# Substitutions in a minibinder against a PilZ domain-containing protein

Target, a PilZ domain-containing protein from Andreprevotia: MSEAFTTPNRKIVGWRAAIILNPATPPLLGRVVEASSNTLVLLADQEIRSGQTCRLFIDLPGGAEKRYLDCKIKITTATLMGQISRFKLIGQIVDLSDQQRDLLNRALG

Starting minibinder, 69 residues: SIREYRRAMREWFRRYIRRMRRFDRLFRRAAREEAFGREDDDFDDERRDIDFLEDIFELWLKLREKFNA

Structure prediction before any mutation:
């Protein structure tokens, strides 16, 4: 986690996301609503417990070509947003290849 | 066949997305007051929603095949 003197770029976004907990079950759907170089905030239809790692596919804005960010995140916080019947999930990005890091950095601007 | 399964899922998702789009917009506006301060134009792009869902289910089918093997 970033220290007080670390200033990651944070961006308010609306990226479509699919969450795969287990290949035996259908993907969960959600939206990334805030993103930085190491942290994602998502709204999703179901709770994912803190401590769980899951695979995430995100539809990044990218001009004419479709580019999905394929990453793993570890959920650190899950909060029920009662007014909208959605879970707010905060997760740390666990691992990115250089190619995936480049995709994310470009989307963050 | 897997081809027929995918076709049926695409049709179901199209109907689902159209049916839920009004409710999704209402939820997004309510969340705007609490979660973030603006709504992006791409947020309501049904074509992109369907394309994403189709791509994700295709990827998931491949993962499921490996898992079940």
């Amino acid at each position: 986690m970033s220290e007080a003197f670390t200033t990651p770029n944070r961006k308010i976004v609306g990226w479509r996301a699919a969450i795969i907990l287990n290949p035996a079950t259908p993907p969960l759907l959600g939206r990334v609503v805030e993103a930085s170089s190491n942290t994602l905030v998502l709204l999703a239809d179901q709770e994912i417990r803190s401590g769980q790692t899951c695979r995430l596919f995100i539809d990044l804005p990218g001009g004419a070509e479709k580019r999905y960010l394929d990453c793993k995140i570890k959920i650190t916080t899950a909060t029920l947003m009662g007014q909208i019947s959605r879970f707010k999930l905060i997760g740390q990005i666990v691992d990115l290849s250089d190619q995936q890091r480049d995709l994310l950095n470009r989307a963050l601007g | 066949s897997i081809r027929e399964y995918r076709r049926a899922m695409r049709e179901w998702f199209r109907r689902y997305i159209r049916r839920m789009r009004r409710f999704d917009r209402l939820f997004r506006r309510a969340a705007r007051e609490e979660a973030f301060g603006r709504e992006d134009d791409d947020f309501d792009d049904e074509r992109r929603d369907i394309d994403f869902l189709e791509d994700i289910f295709e990827l998931w089918l491949k993962l499921r095949e490996k898992f079940n093997a």

The site lay across the target's strands and their adjoining loops. The binder's second helix placed Phe52, Ile56, Leu59 and Trp60 along a largely nonpolar surface that included target Ala18, Pro27 and Phe57. The binder's loop met a basic patch formed by target Arg16 and Arg31, and its first helix reached target Ile84. All structures and binding effects here were computed, and only experiments could confirm them.

## Phe43 to Asn and Phe57 to Trp

As a result of these substitutions, predicted affinity roughly held, and the starting design remained the incumbent, or best design so far. Loop residue 43 lost its packing against target Gly14 and Arg31 but kept its backbone hydrogen bond to Arg31, suggesting that the ring was dispensable. Binder residue 57 made no lasting contact in either form.

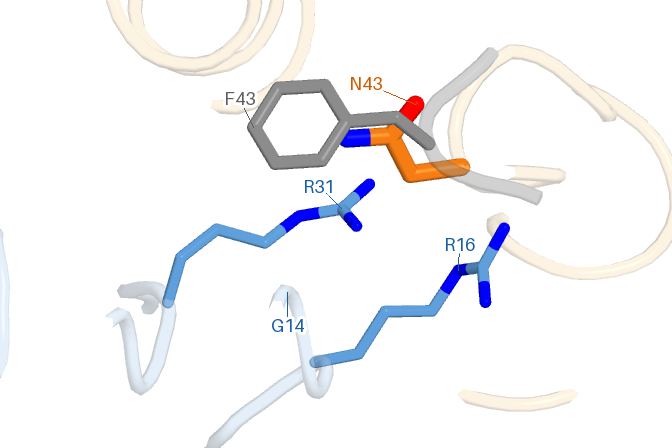
Phe43 to Asn, with the old side chain gray, the new one orange, and target Gly14, Arg16 and Arg31 blue. The close-ups each come from a single predicted structure, whose polar contacts are dashed; the text follows the consensus of the predictions, so the two can differ.

## Glu34 to Lys, Asp51 to Tyr and Phe52 to His

These substitutions were expected to weaken the complex greatly, and the mutant could not be placed reliably. Binder Phe52 had rested against target Arg16, Ala17, Ala18, Asp59 and Tyr68, whereas Glu34 and Asp51 only grazed the target. The smaller, more polar histidine ring was therefore the likeliest cause.

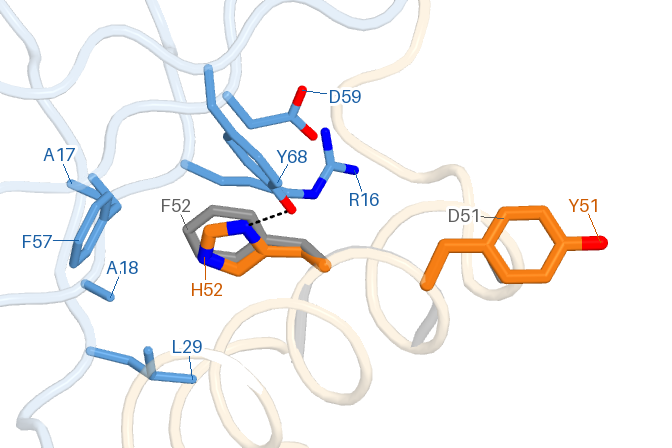
Phe52 to His and Asp51 to Tyr, with target Arg16, Ala18, Asp59 and Tyr68.

## Asp51 to Glu, Leu59 to Ser and Leu63 to Lys

In silico, these substitutions lowered affinity and left the binding geometry uncertain. On the second helix, Leu59 had covered target Phe57, and Leu63 had lightly touched target Ile20, Pro23 and Arg55. Polar replacements probably suited this mostly hydrophobic patch less well.

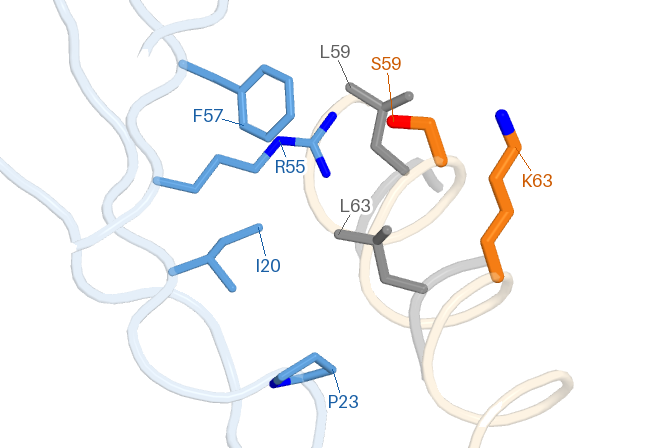
Leu63 to Lys and Leu59 to Ser, overlaid on the earlier pose, with target Ile20, Pro23, Arg55 and Phe57.

## Phe27 to Trp, Glu34 to Asp and Phe52 to Gln

Against the incumbent, this mutant was predicted to be a far poorer binder. No dependable complex emerged. Glutamine removed the aromatic face at binder position 52, a plausible cause, although enlarging binder Phe27 beside target Ile84 might also have contributed.

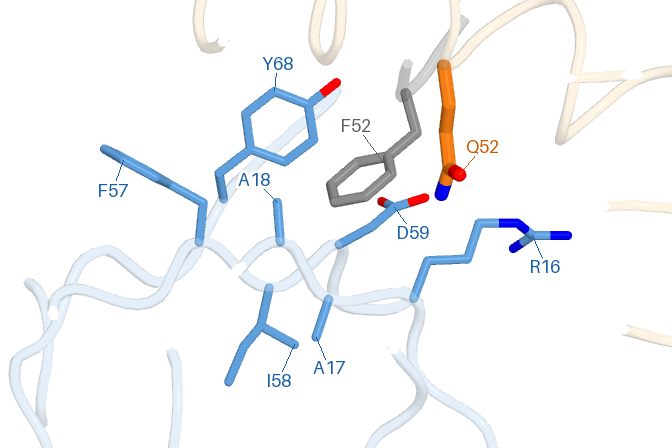
Phe52 to Gln, overlaid on the earlier pose, with target Arg16, Ala18, Phe57 and Tyr68.

## Ala30 to Phe, Arg48 to Asn and Trp60 to Tyr

In sum, these substitutions were a predicted setback, with no well-defined pose. Binder Trp60 had lain against the target's proline-rich loop, hydrogen-bonding to the backbone of Pro23 and Thr25, and tyrosine may not have reproduced that fit. Asparagine also could not replace the salt bridge from binder Arg48 to target Asp59.

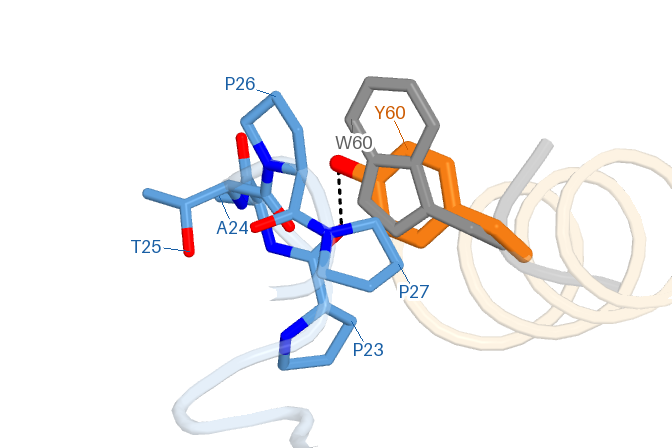
Trp60 to Tyr, with target Pro23, Thr25, Pro26 and Pro27.

## Glu34 to Gln, Arg48 to Lys and Phe52 to Val

With these substitutions, computed affinity decreased, and the binder's placement became unclear. Lysine preserved the charge at position 48, and valine kept position 52 nonpolar. Hydrophobicity alone may thus have been insufficient where a broad ring had spanned target Ala18 and Tyr68.

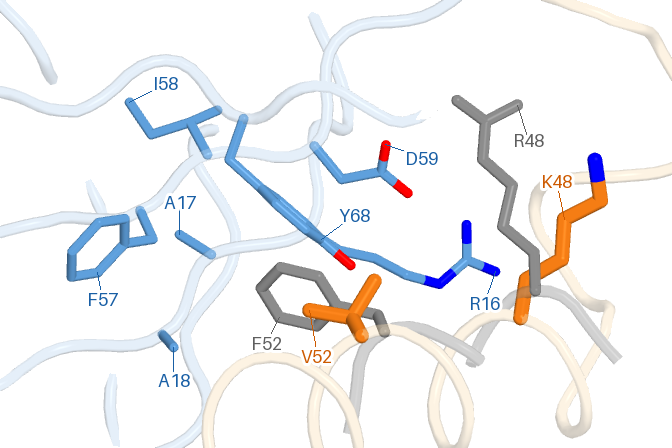
Phe52 to Val and Arg48 to Lys, with target Arg16, Ala18, Asp59 and Tyr68.

## Asp49 to Glu and Leu53 to Asp

This pair was expected to leave the complex about as strong, and it was not retained. Binder Glu49 kept the salt bridge to target Arg31, while Asp53 took over the one to target Arg16. Lost packing on target Leu29 and lost backbone hydrogen bonds from the binder's loop may have offset any benefit of the added charge.

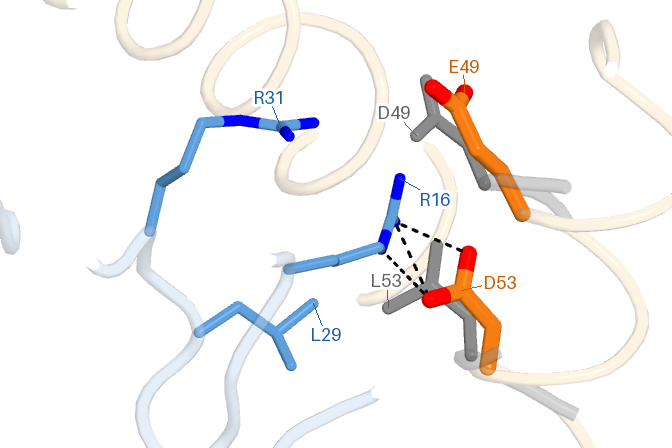
Asp49 to Glu and Leu53 to Asp, with target Arg16, Leu29 and Arg31.

## Phe43 to Asp and Arg48 to Asp

In silico, these substitutions reduced affinity and gave no trustworthy structure. Binder Arg48 had paired with target Asp59 and hydrogen-bonded to the backbone of target Leu60. Reversing its charge probably turned attraction to Asp59 into repulsion.

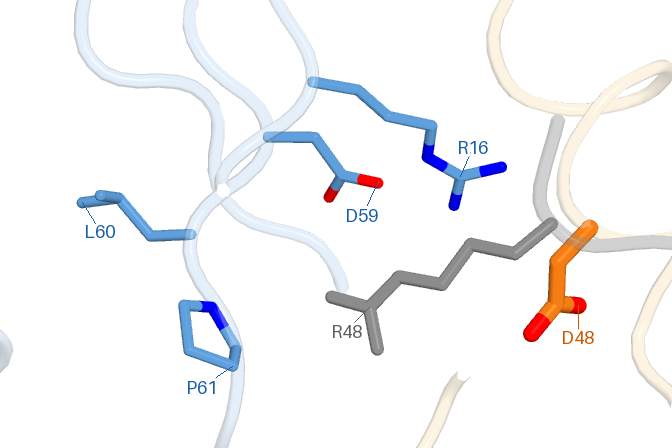
Arg48 to Asp, with target Arg16, Asp59, Leu60 and Pro61.

## Glu34 to Thr, Ile56 to Tyr and Trp60 to Leu

Compared with the incumbent, this mutant was predicted to bind far more poorly. Its pose was unresolved. Binder Ile56 had fitted among target Ala18, Pro27 and Phe57, where tyrosine may have been too bulky. Leucine at position 60 also lacked tryptophan's hydrogen-bond donor.

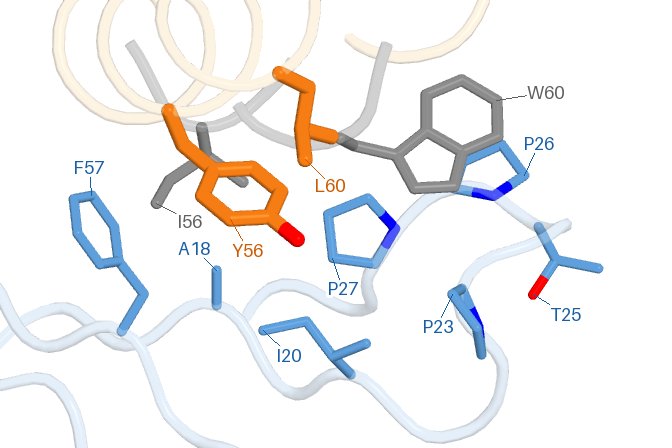
Ile56 to Tyr and Trp60 to Leu, with target Ala18, Pro23, Pro27 and Phe57.

## Asp55 to Met, Ile56 to Arg and Phe57 to His

Together, these substitutions were a large predicted setback, without a reliable complex. Methionine could not sustain binder Asp55's salt bridge to target Lys66 and was a poor substitute in its hydrogen bond to target Tyr68. Arginine at position 56 probably introduced charge and bulk into nonpolar packing.

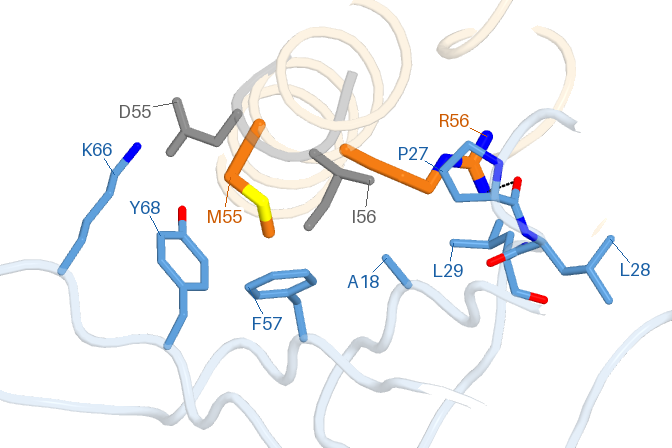
Ile56 to Arg and Asp55 to Met, with target Ala18, Pro27, Phe57, Lys66 and Tyr68.

## Asp24 to Asn, Ala30 to Leu and Asp42 to Glu

As a result of these substitutions, predicted affinity increased, and the mutant became the incumbent. On the first helix, Asn24 hydrogen-bonded to target Arg31, and Leu30 brushed target Leu43, Met81 and Ile84. Loop residue 42 kept its backbone bond to target Arg16. Binder Tyr16 and Phe23 also gained contacts, suggesting closer engagement of the first helix, although no single substitution could be credited.

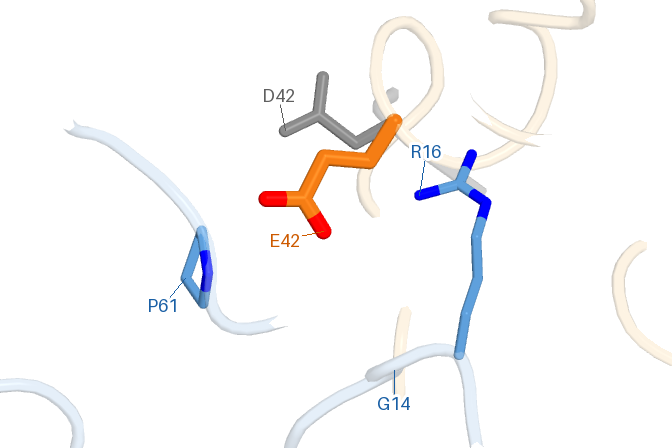
Asp42 to Glu, with target Gly14, Arg16 and Pro61.

## Asn24 to Glu and Asp49 to His

This pair was expected to strengthen the complex greatly and was carried forward. Binder residue 49 gave up its salt bridges to target Arg16 and Arg31 but still lay against Arg16, while binder Glu24 now paired with Arg31. Binder Arg19 and Leu53 gained packing against target Leu29. Moving the acidic partner of Arg31 to the first helix may have seated both helices better.

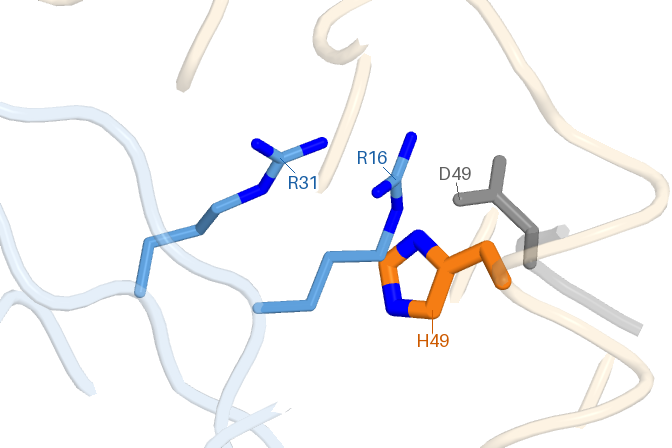
Asp49 to His, with target Arg16 and Arg31.

## Glu33 to Leu, Ile56 to Val and Arg64 to Glu

In silico, these substitutions lowered affinity. Binder Val56 still met target Ala18, Pro27 and Phe57 but no longer reached Tyr68, as the incumbent's isoleucine had. Binder Phe43 also lost its backbone bond to target Arg31. Because positions 33 and 64 made little or no contact, the shortened side chain was the likeliest cause.

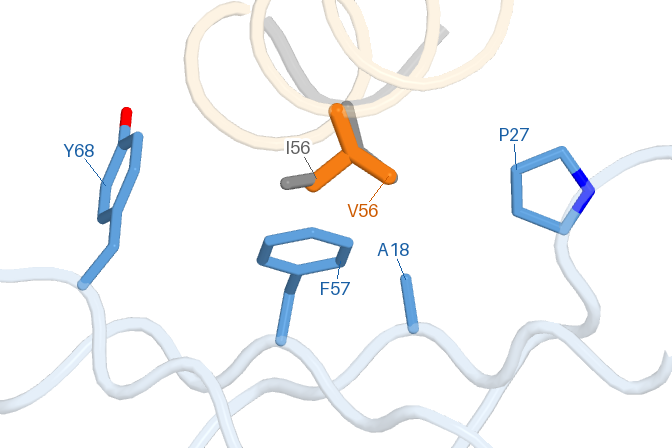
Ile56 to Val, with target Ala18, Pro27, Phe57 and Tyr68.

## Phe27 to Leu, His49 to Asp and Asp51 to Arg

Against the incumbent, this mutant was predicted to be a much poorer binder. Binder Leu27 lost the ring's contact with target Val33, and Arg51 brought a like charge against target Lys66. Either could have been costly. Binder Asp49 regained its salt bridges to target Arg16 and Arg31, but these did not rescue the mutant.

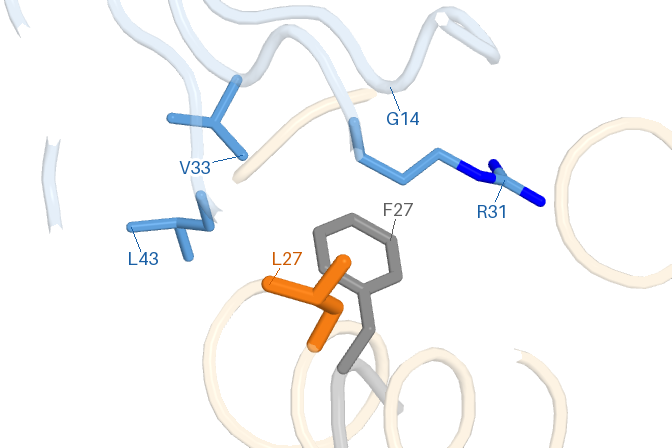
Phe27 to Leu, with target Gly14, Arg31, Val33 and Leu43.

## Tyr16 to Trp, Leu26 to Ala and Arg64 to Glu

Overall, these substitutions were a predicted improvement, and all were kept. On the first helix, Trp16 lost tyrosine's hydrogen bond to the backbone of target Pro27 but stayed against Pro27 and Leu29, perhaps covering them better. Binder Ala26 met target Ile84 as well as Arg86, possibly because a smaller residue allowed a closer approach. Binder Glu64 remained peripheral.

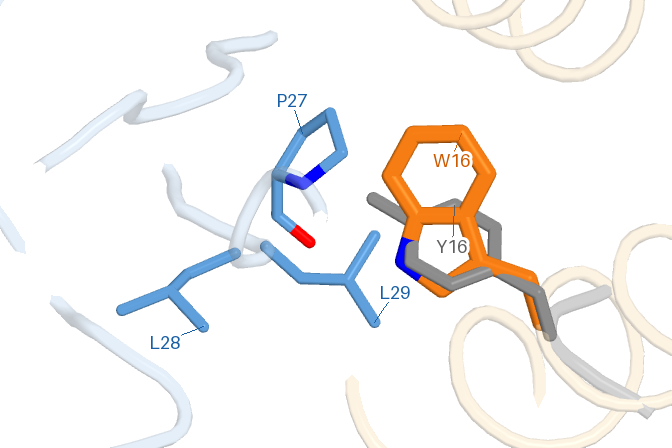
Tyr16 to Trp, with target Pro27, Leu28 and Leu29.

## Met20 to Gln and Ala31 to Arg

With these substitutions, computed affinity fell sharply. Binder Gln20 still touched target Leu29, though as a polar partner for a hydrophobic residue, and binder position 31 made no stable contact before or after. Elsewhere, binder Glu42 lost its backbone bond to target Arg16. These modest changes did not fully explain so large a decline.

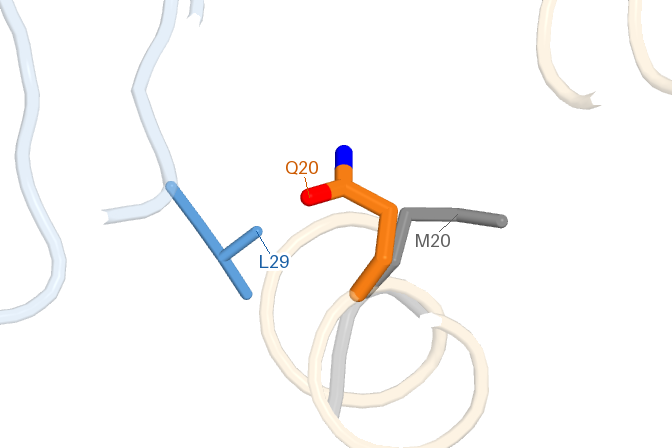
Met20 to Gln, with target Leu29.

## The final design

The best design was the mutant that introduced Trp16, and it was predicted to bind far better than the start. It carried Tyr16 to Trp, Asp24 to Glu, Leu26 to Ala, Ala30 to Leu, Asp42 to Glu, Asp49 to His and Arg64 to Glu.

Final sequence: SIREYRRAMREWFRRWIRRMRRFERAFRRLAREEAFGREDDEFDDERRHIDFLEDIFELWLKLEEKFNA

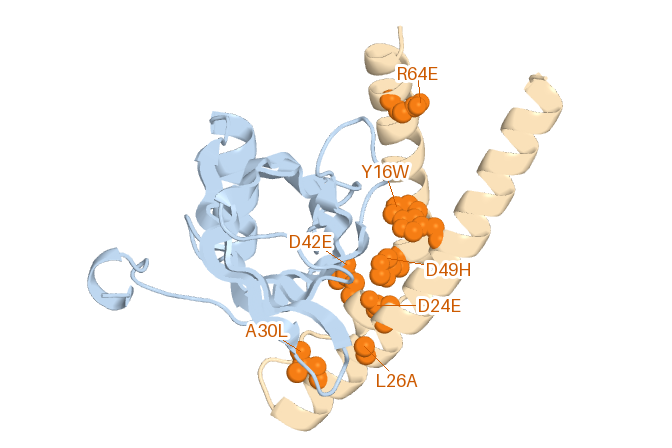
The final complex, with the target pale blue, the binder pale orange and the side chains that differ from the start as orange spheres.

## What this target wants from a binder

On the binder's second helix, the predictions favored a broad aromatic ring at 52, isoleucine at 56, leucine at 59 and tryptophan at 60, supported by Arg48 and Asp55 opposite target Asp59 and Lys66, respectively. On the first helix, they favored nonpolar Trp16, Met20 and Phe23 over target Leu29, and Phe27 against target Val33 and Leu43. At the basic patch, they favored binder Glu24 facing target Arg31, combined with binder His49 against target Arg16.

The predictions disfavored smaller or polar residues in the hydrophobic row, a change of size at binder position 56 and charge reversal at 48. Extra negative charge near the target's arginines brought no automatic gain. Because every mutant combined substitutions, these preferences for individual positions remained inferences.